# Fitting an antibody to an acidic, helical surface

An acidic protein surface poses a chemical problem: its carboxylates give up water reluctantly and need polar partners when buried, while neighbouring nonpolar patches need close-fitting hydrocarbon. Both occur at this site on a bacterial IstB-like ATP-binding domain-containing protein. All structures, and all gains, losses and neutral effects described here, are computed rather than measured.

Target sequence: MKKLDRINELVDELNELKLGCMAASLDALYHSETFDELDAVSLLEQVIGPEYQNKTSQRFQNRLKRAHLSGSSK

Starting antibody Fv: VH: QVQLQQPGAELVRPGASVKLSCKASGYTFTYFYINWFKQRPDQGLEWIGRINTHTGKTHYNQKFKDKAILTVDRSSSTAYMQLSSLTSEDSAVYYCTRFGVDYSTLKPKSYWGQGTSVTVSS VL: DVVMTQTPLSLPVSLGDQASISCRSSQTSVDEDGYDLLHWYLQKPGQSPKLLIYKASYRDSGVPDRFSGSGSGTDFTLKISRVEAEDLGVYFCSQTDKGDRTFGGGTKLEIK

Predicted complex (target, then binder):
């Protein structure tokens, strides 16, 4: 099995798990000049980083939304 | 917005050393390598080396291993390249780069600093 | 040491013409799947280099489909099917090998 096929399977699985930023990042990194230069931890950081940033930004905005609704019910 | 900020110019004497800076912003600095390139108008583009910004581990082009030293300061998100024993052959534009995924588009993108023009004059 | 040879060094063309740039490497370099680790860059006047083609034939995001890469092993070609004014600049091929990057000497695309 080619590495491309294994990457595509991971992308599909990440999308099924609703980890769309990870899926897109992995696909993007594989189709880039830098993929074969990355060590394993650096690859994971670049794949997870966008998803973590997206999820934590959404949690922060959701907290602001709940706090604003509490304040503005006045 | 990903930015790599480099000083515009450095004027140095032969035999001296210079330390070039590359200040990164708009992304998680330790997740991406910093690569350095040398460009002279008549000599084309040369890769100098790269540094793992998390661990500090370096990988050099053999041609530059005795000329360049790459370091990082993680607290300021800044990469450095020190060039030693400067000669006229070292007069060039030096770029730092970050290759990898662009977090806003989730597509591959190369980010290049504007370059530092180093002039070695006697 | 890897030697990358680009031809021609200067390529004058008329707008709308096809342009063809050759890159020859002194060695092969491939990834685990056998894809060539050969890349093409364009440096427009006053700008930093930008990736056009990676792994011999894959266009980077946003690169027009008039750019195409081909070849394998040690011989590679970049083609521009219909040259436009914004294609002006210096084209570089680059090979990576075990993390080392080597560039060709460049080809200056000039509009007549």
């Amino acid at each position: 099995m080619k590495k491309l096929d294994r990457i595509n399977e991971l992308v599909d699985e990440l999308n099924e798990l609703k980890l769309g930023c990870m899926a897109a990042s992995l696909d993007a990194l594989y189709h880039s000049e830098t993929f074969d230069e990355l060590d394993a931890v650096s690859l994971l950081e670049q794949v997870i980083g966008p998803e973590y940033q997206n999820k934590t930004s959404q949690r922060f905005q959701n907290r602001l939304k709940r706090a604003h609704l509490s304040g503005s019910s006045k | 917005q990903v930015q790599l900020q480099q000083p515009g110019a450095e004027l140095v004497r032969p035999g001296a050393s210079v330390k070039l800076s590359c200040k990164a912003s708009g992304y998680t600095f330790t997740y991406f390598y910093i690569n350095w390139f040398k460009q002279r108008p008549d000599q084309g583009l040369e890769w100098i080396g790269r540094i793992n910004t998390h661990t500090g581990k370096t990988h050099y082009n053999q041609k530059f291993k005795d000329k360049a030293i790459l370091t990082v300061d993680r607290s300021s998100s800044t990469a450095y390249m020190q060039l030693s024993s400067l000669t006229s052959e070292d007069s060039a534009v030096y770029y730092c780069t970050r290759f990898g995924v662009d977090y806003s588009t989730l597509k591959p993108k190369s980010y290049w600093g504007q370059g530092t023009s180093v002039t070695v004059s006697s | 040491d890897v030697v990358m040879t680009q031809t021609p060094l200067s390529l004058p063309v008329s707008l709308g013409d096809q342009a063809s740039i050759s890159c020859r490497s002194s060695q092969t370099s491939v990834d685990e799947d056998g894809y060539d680790l050969l890349h093409w860059y364009l440096q427009k006047p006053g700008q930093s280099p930008k990736l056009l083609i990676y792994k011999a034939s894959y266009r980077d995001s946003g690169v027009p489909d008039r750019f195409s890469g081909s070849g394998s092993g040690t011989d590679f070609t970049l083609k521009i099917s219909r040259v436009e004014a914004e294609d002006l600049g210096v084209y570089f091929c680059s090979q990576t090998d075990k993390g080392d990057r080597t560039f060709g000497g460049g080809t200056k695309l000039e509009i007549k």

Numbering is sequential along each chain. Antibody residues carry HC (heavy chain) or LC (light chain); unprefixed residues belong to the target. Each variant is built from and compared with the template, the best design so far.

## 1. HC S110Y

This CDR-H3 mutation is predicted to be damaging. HC Ser110 only grazes Glu33, whereas tyrosine lies against it and forms a hydrogen bond. However, HC Phe99 loses Glu33, HC Leu106 loses Pro50 and HC Pro108 loses Ser32, suggesting that the ring unsettles its own loop.

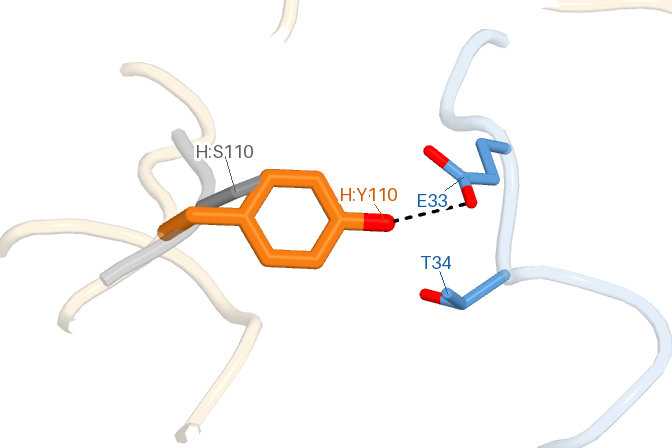
HC S110Y beside Glu33 and Thr34, with the old side chain gray, the new one orange and target residues blue. Each close-up shows one of several predicted models, with close polar atoms joined by dashes; only those that persist from model to model count as bonds in the text.

## 2. LC T96S

LC T96S comes out ahead in the prediction and becomes the template. In CDR-L3, threonine has no steady target contact, but serine hydrogen-bonds to Asp36. Removing the methyl group may let the hydroxyl turn toward the carboxylate. HC Tyr33 and HC Asn35 also engage Glu37, and HC Tyr103 reaches Gln53.

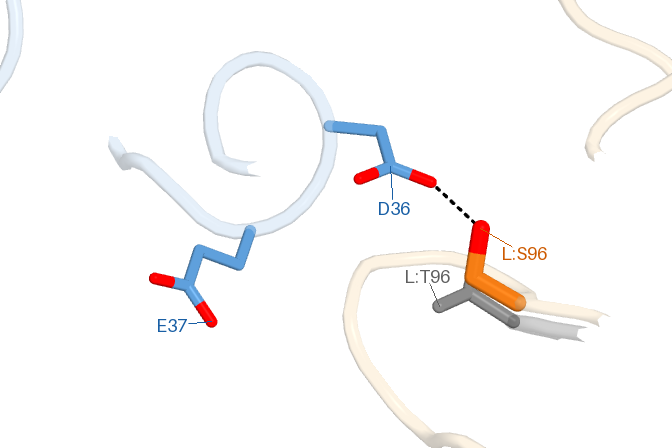
LC T96S near Asp36 and Glu37.

## 3. LC D33Y

The result is a predicted loss. In CDR-L1, LC Asp33 hydrogen-bonds to Tyr30 and the backbone of Lys3 and Leu4. Tyrosine touches these residues and Ile7 but makes none of those bonds. A small carboxylate probably suits the backbone NH groups at this helix start better than a ring does.

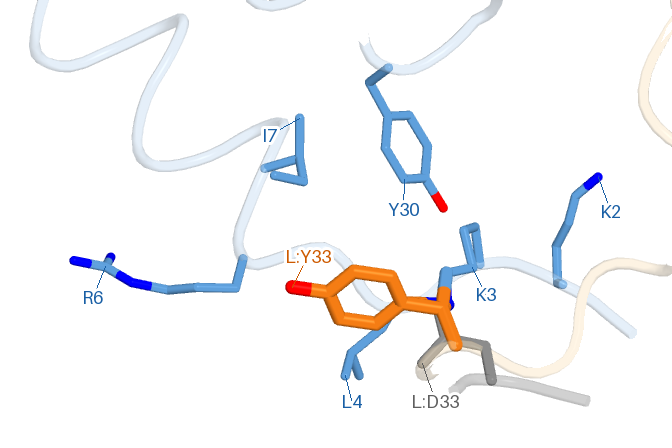
LC D33Y among Lys2, Lys3, Leu4, Ile7 and Tyr30.

## 4. LC Y35F

Removing this CDR-L1 hydroxyl is predicted to be damaging. Tyrosine skims Lys2 and Leu4, and phenylalanine skims Tyr30, so direct contacts explain little. Elsewhere, HC Tyr33 and HC Asn35 lose Glu37, and LC Asp31 approaches the like-charged Asp36, which may contribute.

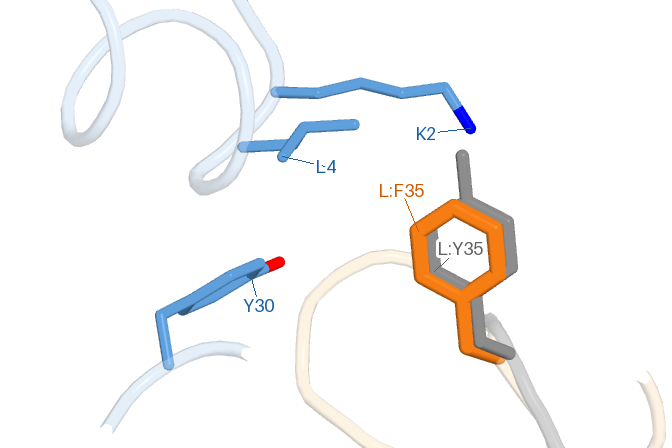
LC Y35F near Lys2, Leu4 and Tyr30.

## 5. LC D97H

LC D97H is predicted to be tolerated, and the template stays. Both side chains at this CDR-L3 position have only marginal contact with Asp36, perhaps too little for removing a negative charge to matter.

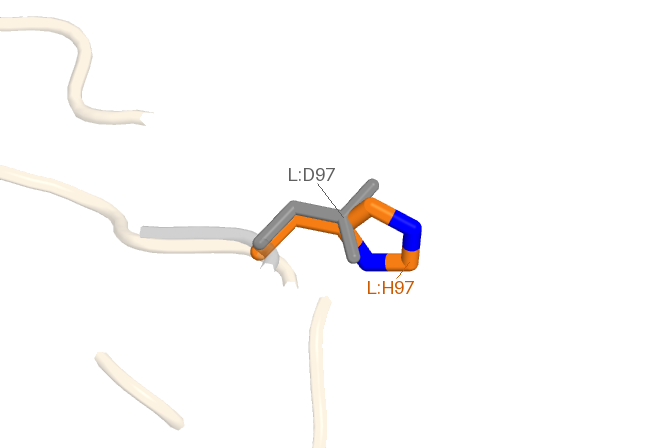
LC D97H, with no target residue close enough to draw.

## 6. HC G100R and LC K98D

This pair brings a large predicted loss, with no reliable bound arrangement. In the template, HC Gly100 lies close to Leu29, Thr34 and Gln46, where arginine may not fit. LC Lys98 borders Asp36 and Glu37, which could repel aspartate. The two effects cannot be separated.

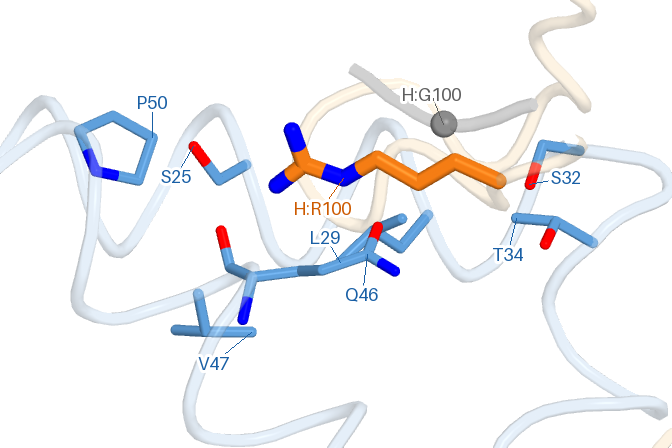
HC G100R laid onto the template's pose, near Leu29, Thr34 and Gln46.

## 7. HC Y31L and HC F99Y

The variant comes out far behind in the prediction. In CDR-H1, HC Tyr31 contacts Glu45 and Gly49 and bonds to Gln46 through its backbone; leucine instead meets Gly49 and Pro50. HC residue 99 moves from Glu33 to Ser32, while HC Tyr33 and HC Asn35 lose Glu37. Either mutation could drive this apparent shift.

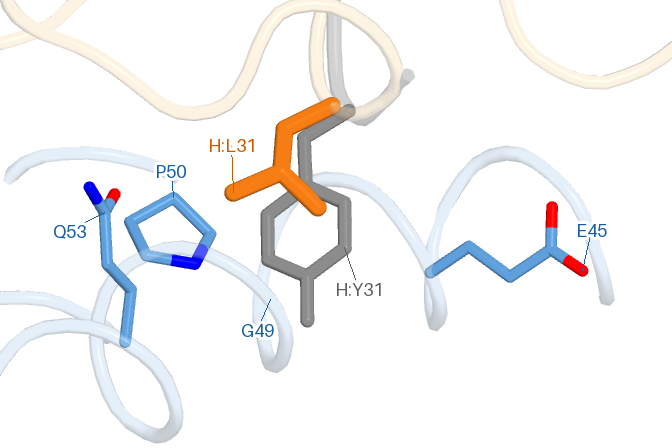
HC Y31L near Glu45, Gly49 and Pro50, with the old binder laid onto the new pose.

## 8. HC L106I and LC D33E

Although conservative, these mutations are predicted to be severely damaging together. Isoleucine at HC 106 keeps Ala24 and Pro50 but trades Cys21 for Ser25. Glutamate at LC 33 keeps the bond to the Lys3 backbone but loses those to Leu4 and Tyr30. Altered branching, extra length or both may spoil the fit.

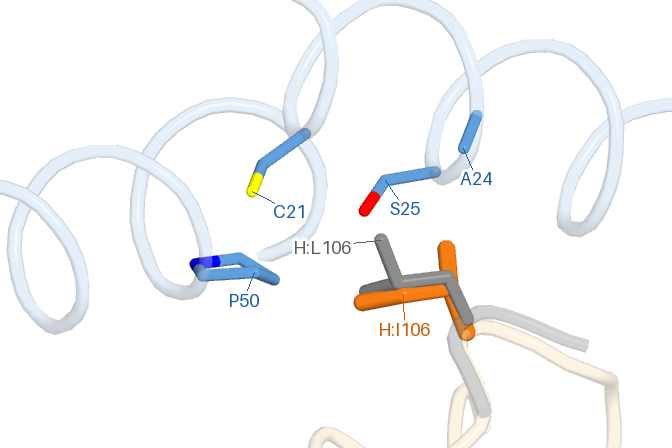
HC L106I beside Cys21, Ala24, Ser25 and Pro50.

## 9. HC S110Y

On the template carrying LC Ser96, this mutation gives a large predicted loss. HC Ser110 already hydrogen-bonds to Glu33 here, so tyrosine adds only ring contact. Meanwhile, HC Phe99 again leaves Glu33, and HC Tyr33 and HC Asn35 lose Glu37. The disturbance seems to outweigh the added surface.

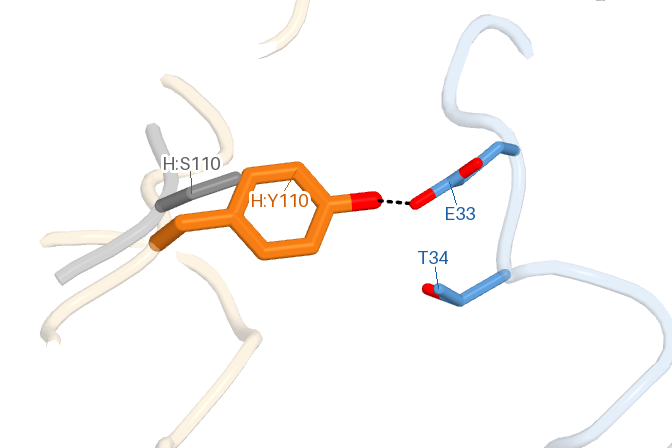
HC S110Y beside Glu33 and Thr34.

## 10. HC R50H and HC S110N

This combination falls behind in the prediction. In CDR-H2, HC Arg50 rests against Glu37, but the shorter, mostly neutral histidine makes no lasting contact. Asparagine at HC 110 gives up serine's hydrogen bond to Glu33. Each mutation removes a carboxylate's partner, so either could be responsible.

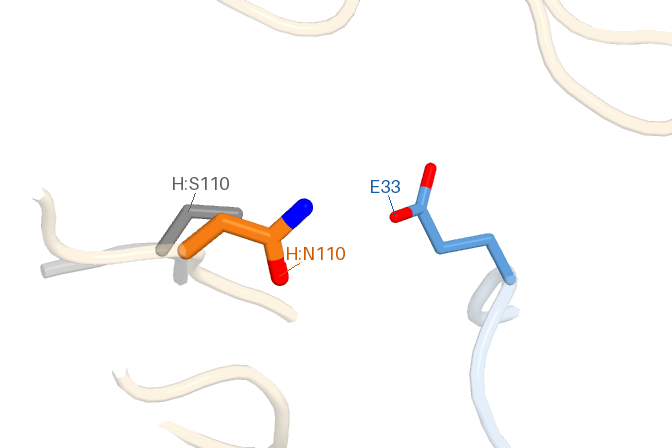
HC S110N near Glu33.

## 11. HC P108V and HC S110Y

Together these mutations are predicted to be advantageous, and both enter the template. Valine keeps proline's contacts with Ala28 and Ser32 and adds Leu29. Tyrosine lies against Glu33 and now bonds to its backbone. HC Phe99 moves to Thr34, and HC Arg50 gains a salt bridge with Glu37.

Only HC Val108 distinguishes this variant from variant 9. Releasing proline's backbone constraint may let the loop accommodate tyrosine, although valine without tyrosine is untested.

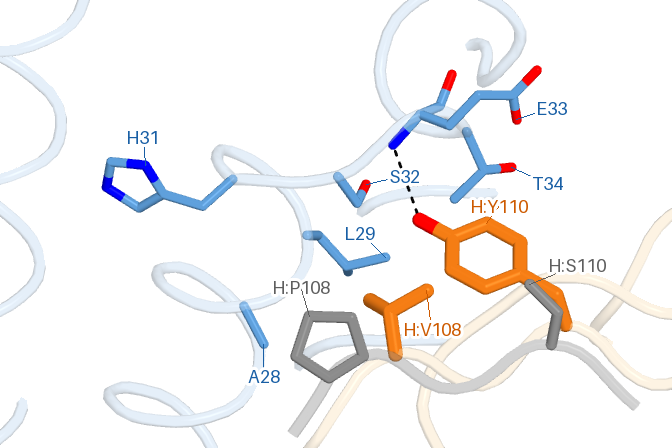
HC P108V and HC S110Y beside Ala28, Leu29, Ser32 and Glu33.

## 12. HC G100A

One added methyl group is predicted to be severely damaging. Glycine lightly touches Thr34 and Gln46, and alanine only Gln46. The HC Arg50 salt bridge to Glu37 and the HC Tyr33 bond to Ser42 disappear. CDR-H3 probably needs glycine's small size or backbone freedom here, which also fits variant 6.

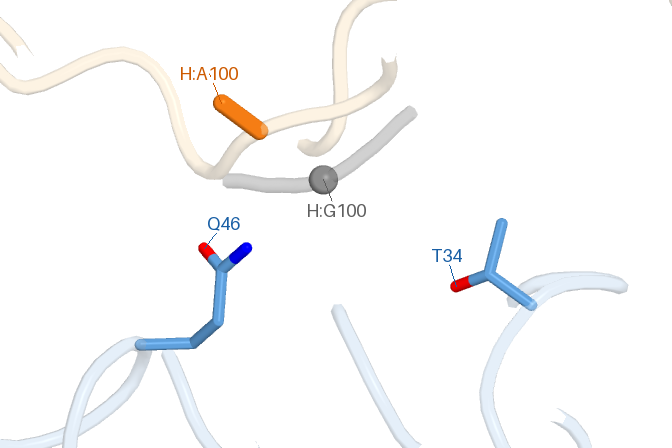
HC G100A near Thr34 and Gln46.

## 13. HC Y31F

The prediction is essentially unchanged, and the template is retained. Phenylalanine rests against Glu45 as tyrosine does, although HC His54 loses its hydrogen bond to that residue. The ring appears sufficient without the hydroxyl.

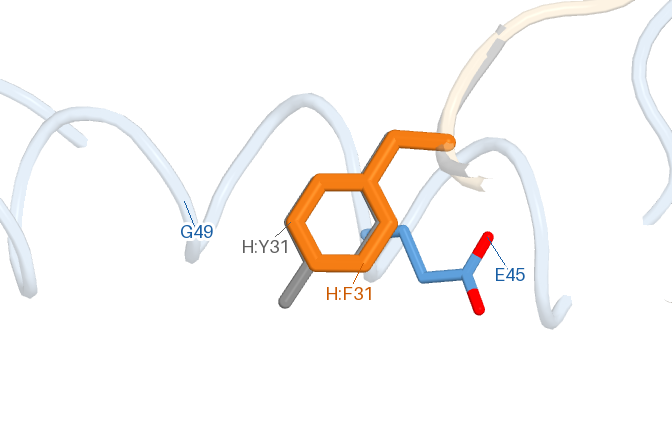
HC Y31F beside Glu45 and Gly49.

## 14. LC Y35W

Tryptophan is predicted to be tolerated but is not carried forward. It gives up tyrosine's faint contacts with Lys2, Leu4 and Tyr30, suggesting that they matter little. The contacts do not explain why phenylalanine fares worse on the earlier template.

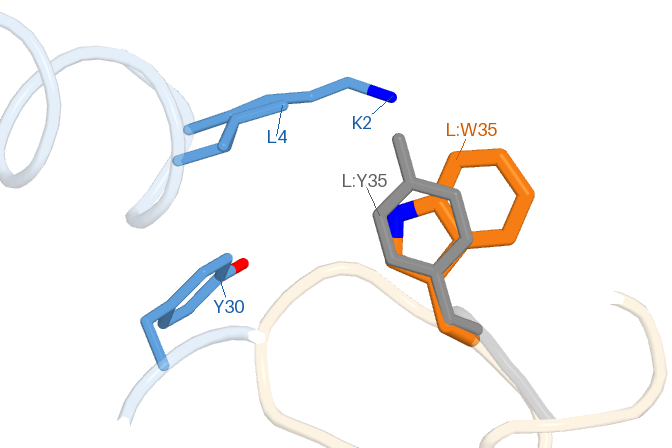
LC Y35W near Lys2, Leu4 and Tyr30.

## 15. HC Y33F

This CDR-H1 mutation is neutral in the prediction, so tyrosine stays. Phenylalanine loses the hydrogen bonds to Ser42 and the backbone of Glu37 and Asp39, yet still nestles against Glu37, Leu38 and Ser42. Those bonds may do little more than repay the cost of dehydrating the hydroxyl.

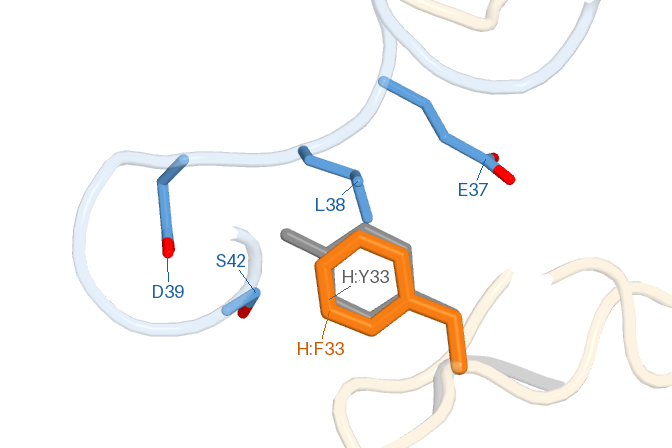
HC Y33F among Glu37, Leu38, Asp39 and Ser42.

## 16. HC Y33N and LC R101Q

The pair produces a large predicted loss. Asparagine hydrogen-bonds to Glu37 but abandons the ring's packing. Glutamine in CDR-L3 loses arginine's salt bridges to Glu33 and Glu37, and HC Arg50 loses its bridge too. Poorer packing and uncompensated charge are both plausible causes.

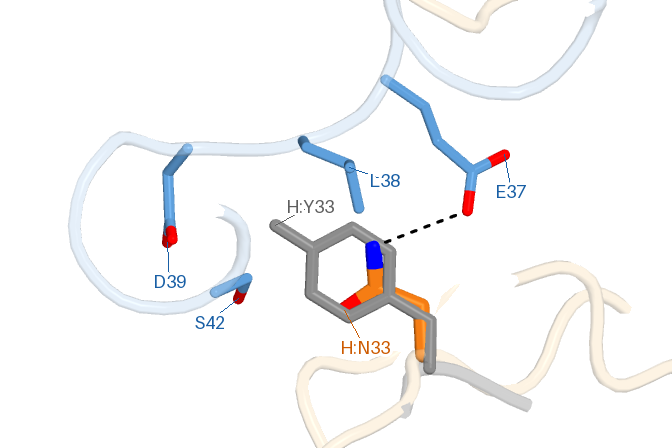
HC Y33N near Glu37, Leu38, Asp39 and Ser42.

## What this target wants from a binder

The best design is variant 11, carrying LC T96S, HC P108V and HC S110Y. It comes out far ahead of the start in the prediction, with a confidently modelled interface, although the LC Ser96 bond to Asp36 does not persist in it.

Final sequence: VH: QVQLQQPGAELVRPGASVKLSCKASGYTFTYFYINWFKQRPDQGLEWIGRINTHTGKTHYNQKFKDKAILTVDRSSSTAYMQLSSLTSEDSAVYYCTRFGVDYSTLKVKYYWGQGTSVTVSS VL: DVVMTQTPLSLPVSLGDQASISCRSSQTSVDEDGYDLLHWYLQKPGQSPKLLIYKASYRDSGVPDRFSGSGSGTDFTLKISRVEAEDLGVYFCSQSDKGDRTFGGGTKLEIK

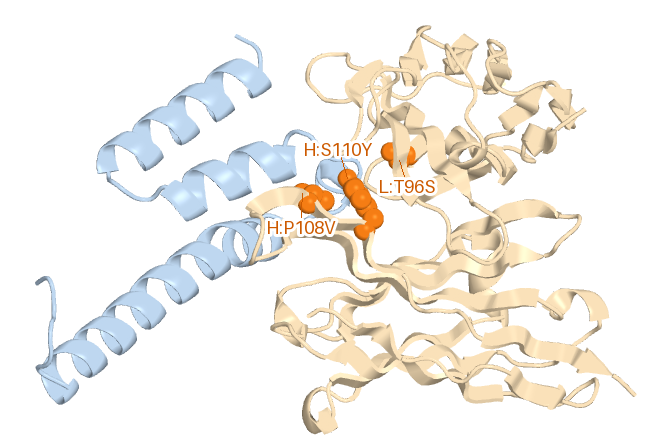
The final complex, with the target pale blue, the binder pale orange and the mutated side chains as orange spheres.

The predictions favor positive and hydrogen-bonding partners for the acidic loop: LC Arg101 bridges Glu33 and Glu37, HC Arg50 and HC Asn35 engage Glu37, and LC Tyr41 bonds to Glu33. Near the target's N terminus, they favor the short carboxylate of LC Asp33, while LC Glu32 pairs with Lys3.

Against the helices, the preferred design uses nonpolar side chains: HC Val101, HC Leu106 and HC Val108 cover the face from Cys21 to Leu29, and HC Tyr103 covers Gly49 and Pro50. Aromatic rings suit HC 31 and HC 33, where either hydroxyl appears dispensable on its own. Serine is favored over threonine at LC 96.

The predictions argue against enlarging HC Gly100, replacing LC Asp33, using phenylalanine at LC 35 or, on evidence from paired mutations, removing the interface arginines. They favor tyrosine at HC 110 with valine at HC 108, but not with proline.